# Fitting a helical minibinder to RimM

A protein surface that mixes oily side chains with exposed polar groups poses a problem of balance. A binder gains from covering the former, but any polar group it buries gives up water and needs a new partner. The site considered here, on the ribosome maturation factor RimM from Bacteroidota, spreads such a mixture over helices, strands and loops.

Target sequence: MDLEVIGYFSKTHGVKGQLIIKADKDFFIDDVKAVFIETPTGIAPYFVKTFSESNNGFIIELEDIDAVEKAKKLIGKQVRINADLINETEAEFDWMGYEVIDKHYGSLGTVFSVSDNGQQVLVTIKFKEKEVILPLADDFIEKIDENEKKLFFNAPEGLIDVYLTDI

Starting binder: SEKLERKIVLIAIYFVRYGFEFSEEEKRILEEVRRAGSIEELERRYRENPDDEAARRVLSNLLSYMEVLRRRLQ

In silico complex, binder last:
Amino acid sequence: MDLEVIGYFSKTHGVKGQLIIKADKDFFIDDVKAVFIETPTGIAPYFVKTFSESNNGFIIELEDIDAVEKAKKLIGKQVRINADLINETEAEFDWMGYEVIDKHYGSLGTVFSVSDNGQQVLVTIKFKEKEVILPLADDFIEKIDENEKKLFFNAPEGLIDVYLTDI
Amino acid sequence: SEKLERKIVLIAIYFVRYGFEFSEEEKRILEEVRRAGSIEELERRYRENPDDEAARRVLSNLLSYMEVLRRRLQ
């Protein structure tokens, strides 16, 4: 059985032993019947009564955890589920650490910041002592070498020059 | 400063131009802003006719990127 960590128990919820799972919400989860929690004798199943979304993760009620005192003992523990229940949204490609190699300028340096404004992915490199922010539009990407972490880029004419000009 | 603001406008045009599919009118507006190095005429055009969808769409996208760039290029 393939188990995957989805988050951890961050705090108790309510007076009947519910728990909040803090999780990155880059995925959604089908009907969960059990979670798996590490105990001194190994990883053990805890059966789910209810499972619902919250702002920063999930709210869960476990069958044998019916009091705040019992729930407190689980705080800090990682929550694992059957990996088959996880339905991924498309994950963002991780550009951090890529060397950007421009067709005209050669190496522009290594990506040290990545942002996404909902329209475009923007990467930041430092070139000739200037912070240069580049949009990763498909038209500008010549080739990606994931093994060597190199992005072969063809910046639109004039963009890099604007960063280099003090006027 | 005026020089920094001009730089921010010019960079924002690259981000907008290559981030969206625009009509020929919207592309023409972007080129006018590029040549001027300023959004002042575009702001006036929109102020004088708020129903101008081309002006509104270009202006709103430029302002969005300009705000990001002002924070990063200070």

All the structures and effects on binding described here are computed by a predictive model, and none is measured in a laboratory. Each step mutates the baseline, meaning the best design so far, and is compared with it. The binder has 74 residues, so every residue numbered above that belongs to the target.

## The face of the first helix

Step 1 combines K7R and I11F. The binder's Lys7 lies against target Val162 and hydrogen-bonds to the backbone of Thr165, while Ile11 nestles among Leu159, Val162 and Tyr163. The calculation strongly disfavors the pair and finds no reliable bound arrangement. A phenyl ring may be too large for the space isoleucine fills, though arginine could share the blame.

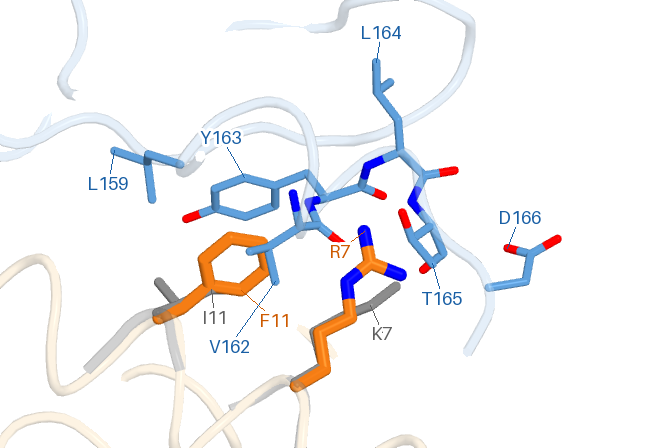
K7R and I11F laid onto the earlier design's pose near target Leu159, Val162, Tyr163 and Thr165, with old side chains gray, new ones orange and target residues blue. Here and below, any dashes link polar atoms that lie close in one sampled model; the text counts only contacts that most of the models share.

Step 2 makes K7L and F15W, replacing the same lysine and a phenylalanine that touches target Leu122, Ile133 and Pro135 and bonds through its backbone to Gln120. This variant is also heavily disfavored, and its placement is uncertain. Leucine's side chain cannot donate a hydrogen bond, and tryptophan may crowd its neighbors. The starting design remains the baseline.

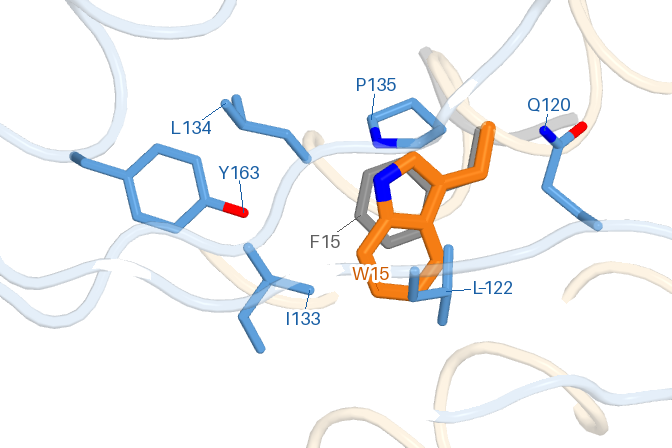
F15W with target Gln120, Leu122, Ile133 and Pro135.

## The end of the first helix and its loop

Step 3 is a single mutation, F20K, at a binder loop residue whose ring rests on target Gln119. It is favored by the calculation and becomes the baseline. Lys20 hydrogen-bonds to Gln119, and the binder's Ser64 and Val68 reach Asn117, although the bonds from Tyr65 to Gln120 and from Arg72 to Thr124 disappear. A flexible side chain plausibly suits this polar spot better than a rigid ring.

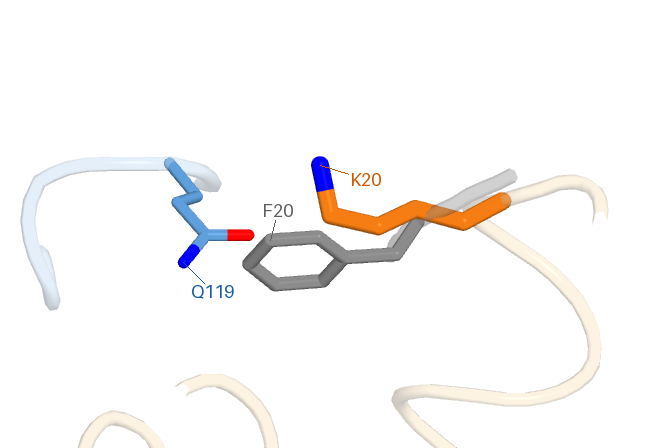
F20K beside target Gln119.

In step 4, G19A and F22W alter a glycine that grazes target Gln120 and a phenylalanine with no lasting target contact. The calculation has no clear preference, so the baseline stays. Ala19 settles against Gln120, while the contacts gained elsewhere in step 3 give way to the earlier hydrogen bonds. These exchanges may roughly cancel.

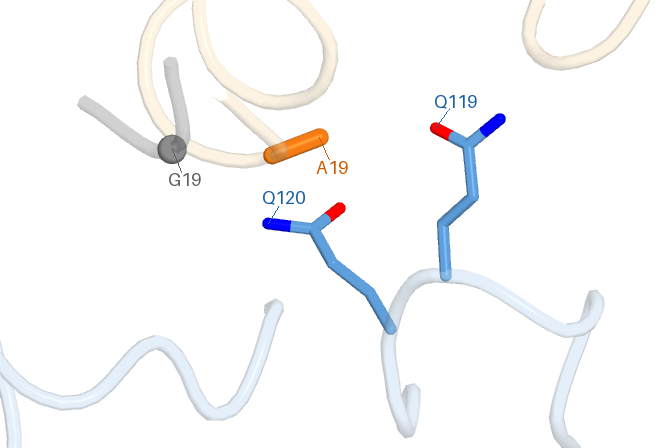
G19A beside target Gln119 and Gln120.

Step 5 pairs G19A with F15L. In this baseline, the binder's Phe15 spans target Leu122, Ile133, Pro135 and Leu159. The combination is disfavored by a wide margin. Ala19 again meets Gln120, but Leu15 reaches only Pro135 and Leu159, and neighboring Tyr14 loses both its contact with Pro156 and its bond to the Glu157 backbone. The helix appears to sit less well as a result.

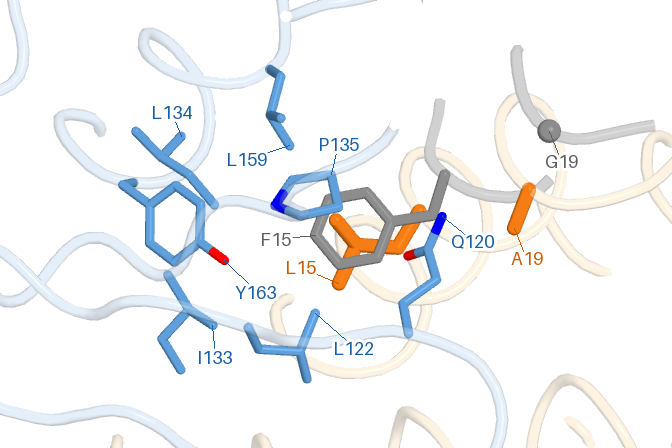
F15L and G19A with target Gln120, Leu122, Ile133, Pro135 and Leu159.

Step 6 joins F15L to Y18A, which removes a ring lying on target Phe140 and Pro156. The calculation favors this pair, and both mutations are carried forward. Leu15 touches Pro135 and bonds through its backbone to Gln120, while Ala18 fits against Pro135 and Phe140. Tyr14 keeps its contacts. The contrast with step 5 suggests that leucine's value depends on its neighbors: positions 15 and 18 are about a helical turn apart, and shrinking both may let the helix seat comfortably.

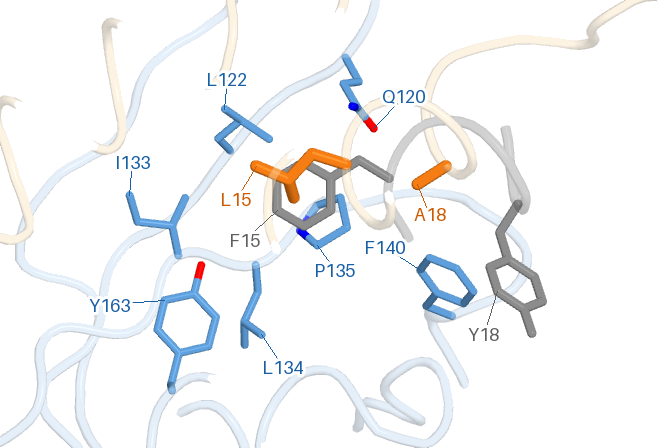
F15L and Y18A with target Gln120, Leu122, Ile133, Pro135 and Phe140.

Step 7 introduces R17E with G19A. The binder's Arg17 has no persistent partner on the target, and Gly19 only brushes Gln119 and Gln120. The variant is favored and takes over as the baseline. Ala19 rests on Gln120, and Ile11 regains contact with Leu159. Alanine generally stabilizes a helix relative to glycine, but Glu17, though also out of contact, could contribute through its charge.

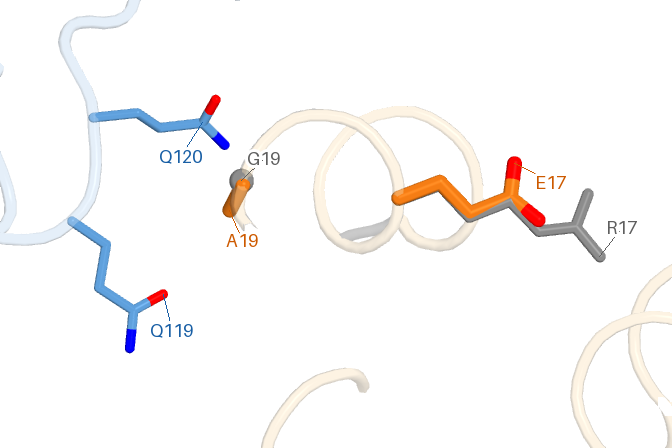
G19A and R17E with target Gln119 and Gln120.

## The fourth helix and the flanks of the interface

Step 8 makes L10F and N61Y. The binder's Leu10 contacts target Val162, and Asn61 lies just within reach of Gln119. The result is strongly disfavored. Phe10 meets Ile167 and Tyr61 meets Gln119, but Lys3 loses Ile167, Ile11 loses Leu159, and the Leu15 backbone bond to Gln120 breaks. One or both rings probably make their contacts at the expense of existing ones.

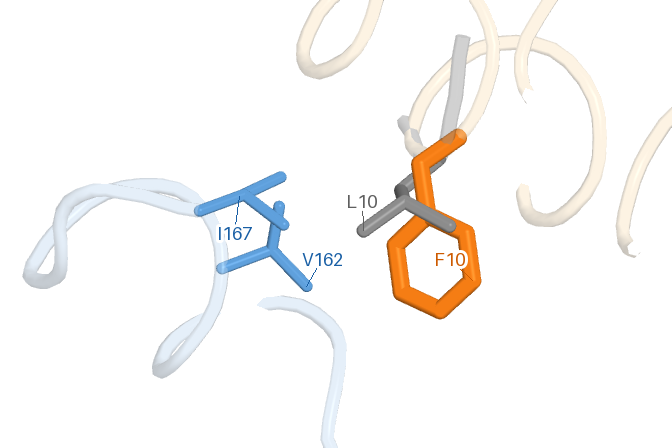
L10F with target Val162 and Ile167.

Step 9 combines K20L and L63E. By now the binder's Lys20 only skims target Gln119, and Leu63 makes no regular contact. Favored by the calculation, the pair enters the baseline. Leu20 lies against Gln119, Asn61 hydrogen-bonds to that same residue, and Arg72 recovers its bond to Thr124. Position 20 evidently does not require a charge. Glu63 stays clear of the target, so any contribution it makes is presumably indirect.

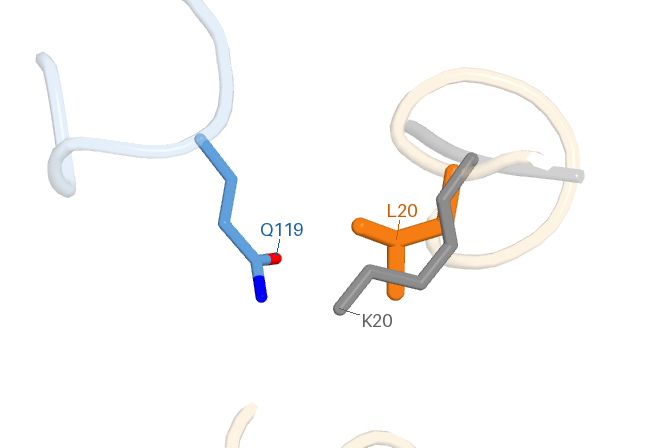
K20L beside target Gln119.

In step 10, the mutations are K3R and Y65F. The binder's Lys3 touches target Ile167, while Tyr65 rests on Leu122 and hydrogen-bonds to Asn117, Gln119 and Gln120. The calculation disfavors the change sharply. Arg3 keeps the Ile167 contact and adds a bond to its backbone, whereas Phe65 stays against Asn117, Gln120 and Leu122 without hydrogen bonding. The missing hydroxyl is the likelier cause, although it is not tested alone.

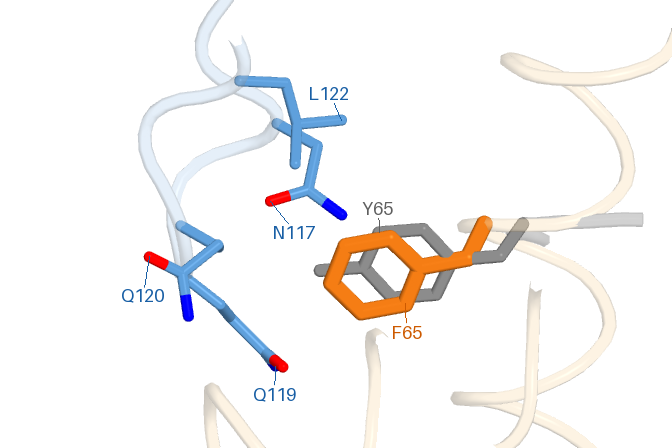
Y65F with target Asn117, Gln119, Gln120 and Leu122.

Step 11 applies L20F and L73M to binder leucines that contact target Gln119 and Tyr163, respectively. This pair is disfavored. Phe20 still touches Gln119, but Asn61 and Tyr65 lose their bonds to it, and Met73 scarcely reaches Tyr163. Together with step 3, this suggests that a ring at position 20 interferes with polar contacts around Gln119.

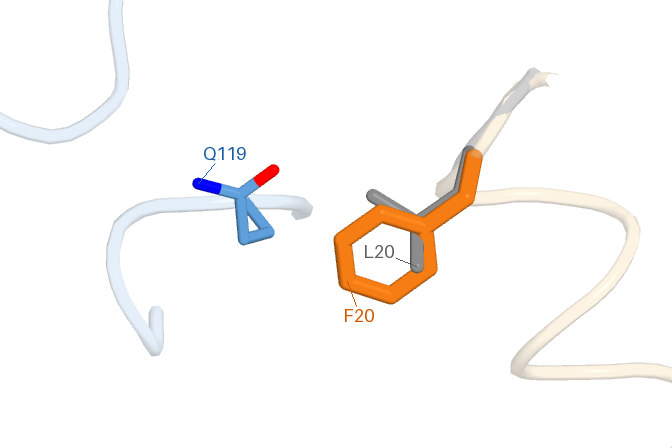
L20F beside target Gln119.

## Contacts with the target's helices

Step 12 changes only the binder's Ile11, which sits against target Val162 and Tyr163, through I11Q. The calculation strongly disfavors it, and no trustworthy bound structure emerges. Here the effect belongs to one mutation. The probable reason is that an amide must shed water to enter this nonpolar patch and finds little to bond with in return.

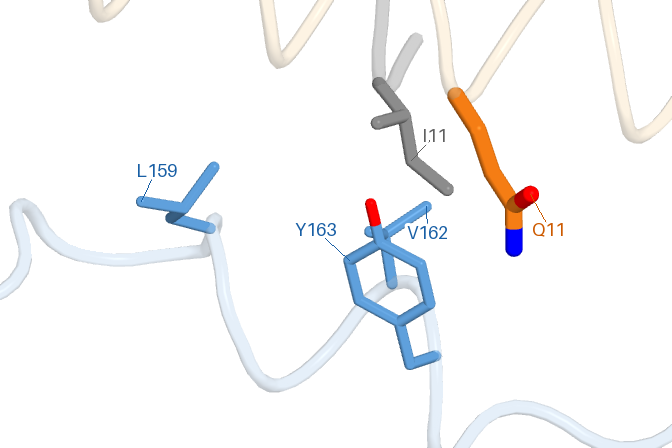
I11Q with target Leu159, Val162 and Tyr163.

Step 13 makes K3D and A18Q, where the binder's Lys3 meets target Ile167 and Ala18 meets Pro135 and Phe140. The variant is heavily disfavored. Both new residues keep those partners and Ala19 gains Gln119, while Arg72 loses its bond to Thr124. These modest shifts do not explain so large an effect. An amide against nonpolar residues, or the reversed charge at position 3, may be responsible.

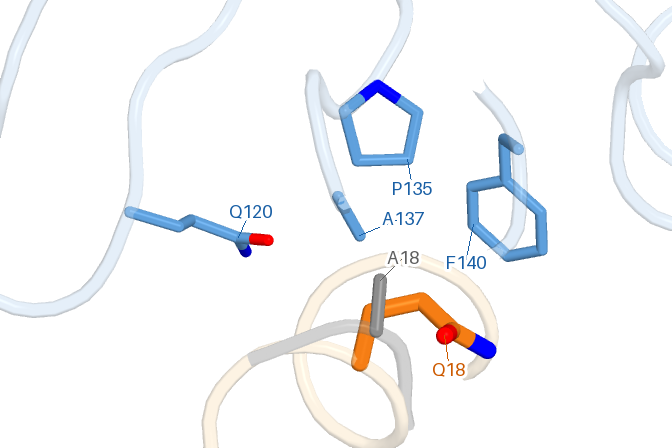
A18Q with target Gln120, Pro135, Ala137 and Phe140.

With L20Q and L73V, step 14 returns to the leucines that lie on target Gln119 and Tyr163. The variant is neither favored nor disfavored, and the baseline is retained. Both replacements make only glancing contact, while the binder's Lys7 picks up Ile167. Close packing at these loop positions therefore seems dispensable.

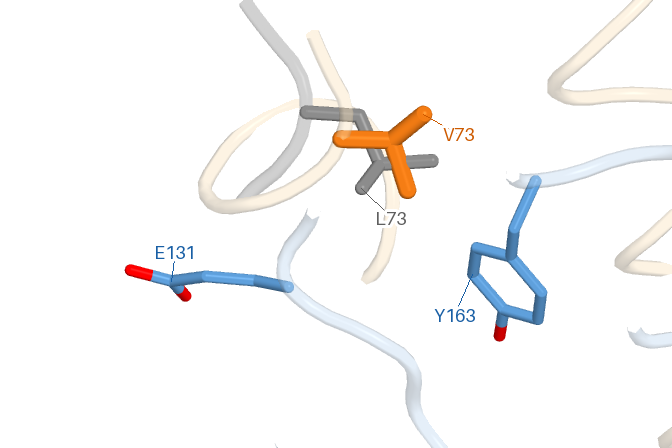
L73V with target Glu131 and Tyr163.

## The target's amide-rich loop and C-terminal segment

Step 15 pairs L4V with N61R. The binder's Leu4 hardly reaches target Ile167, and Asn61 hydrogen-bonds to Gln119. The calculation disfavors this variant by a large margin. Val4 makes firmer contact with Ile167, but Gln119 loses its bonds to positions 61 and 65 along with its packing against Leu20. The long arginine may disrupt this cluster, although valine, a poorer helix former than leucine, could add to the cost.

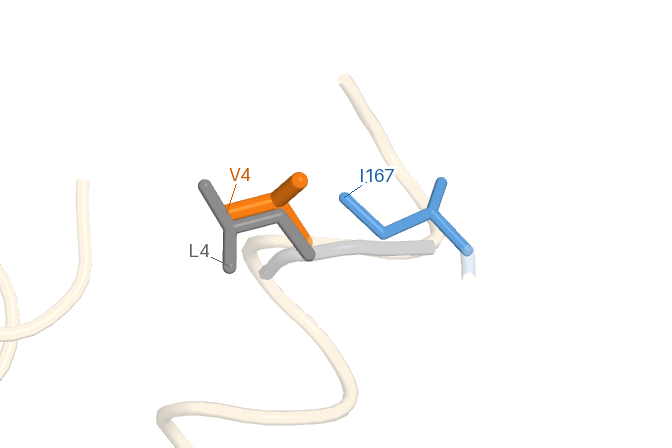
L4V beside target Ile167.

Step 16 brings Y65I and L73I, replacing the tyrosine bonded to target Asn117, Gln119 and Gln120 and the leucine beside Tyr163. The pair is disfavored. Ile73 preserves the Tyr163 contact, but Ile65 merely grazes Gln120. As in step 10, the loss of tyrosine's hydrogen bonds offers the simplest explanation.

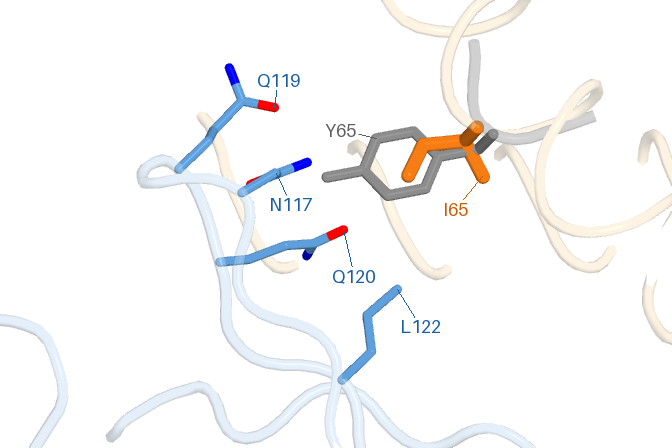
Y65I with target Asn117, Gln119, Gln120 and Leu122.

Step 17 makes L10M at a binder residue that now only brushes target Val162. The calculation is essentially indifferent, and the mutation is not kept. Methionine lies more fully against Val162, which shows that added contact need not improve predicted binding.

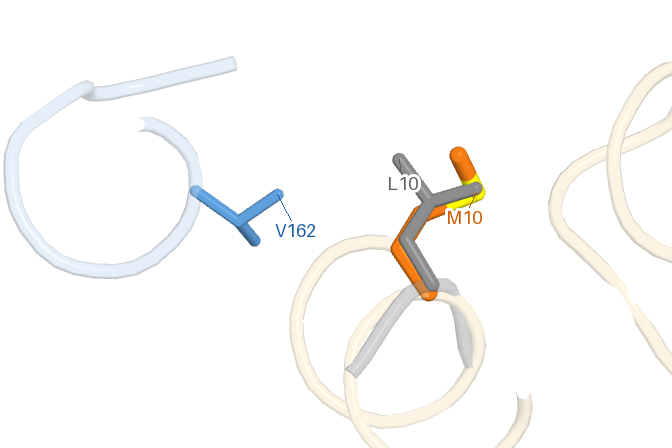
L10M beside target Val162.

Step 18 tries L10I at the same lightly engaged leucine. Again the variant comes out about level, leaving the baseline in place. Isoleucine also closes up against target Val162, so position 10 appears to be an edge site that accepts several medium-sized nonpolar side chains.

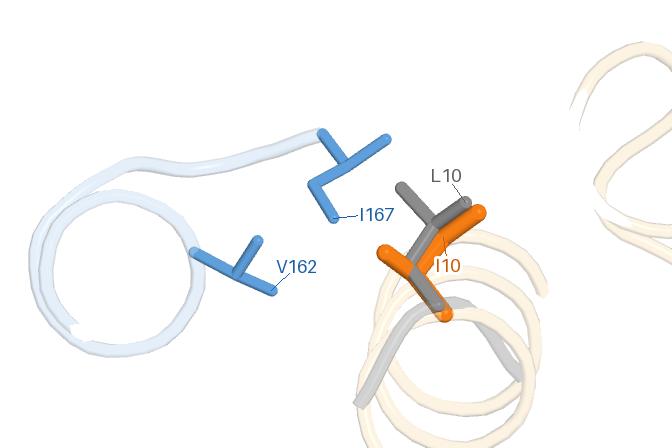
L10I with target Val162 and Ile167.

## The interface as a whole

The best design is the one reached in step 9, which the calculation strongly favors over the start. Relative to the starting binder, it carries F15L, R17E, Y18A, G19A, F20L and L63E, and its interface is predicted with confidence.

Final binder: SEKLERKIVLIAIYLVEAALEFSEEEKRILEEVRRAGSIEELERRYRENPDDEAARRVLSNLESYMEVLRRRLQ

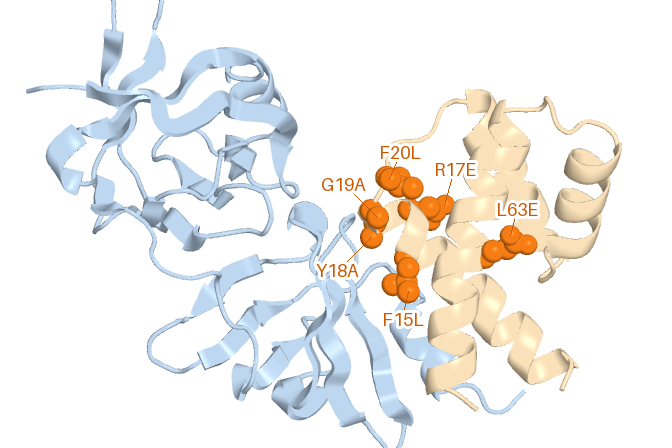
The final complex, with the target pale blue, the binder pale orange and side chains that differ from the start shown as orange spheres.

The predictions favor a binder whose first helix offers a closely fitted, largely nonpolar face. Ile11 supplies an aliphatic side chain for target Val162 and Tyr163, Lys7 bonds to the nearby backbone, and Tyr14, never varied here, covers the stretch from Pro156 to Leu159. Near target Pro135, Phe140 and Gln120, the preferred combination is compact: Leu15 together with Ala18, and Ala19 beside them.

At the target's loop of Asn117, Gln119 and Gln120, the predictions favor hydrogen-bonding partners, namely the binder's Tyr65 and a short Asn61, with a nonaromatic residue at position 20. The binder's Arg72, also unvaried, adds a bond to Thr124 and a salt bridge to Glu131. Positions 10 and 73 allow some choice among nonpolar residues of moderate size.

The clearest things to avoid are a polar side chain such as glutamine at binder position 11 and, less severely, phenylalanine at 20. Paired mutations also argue, with less certainty, against added aromatic bulk at 10, 11 or 15, large residues at 61, glutamine at 18 alongside aspartate at 3, shrinking position 15 while Tyr18 remains, and removing the Tyr65 hydroxyl.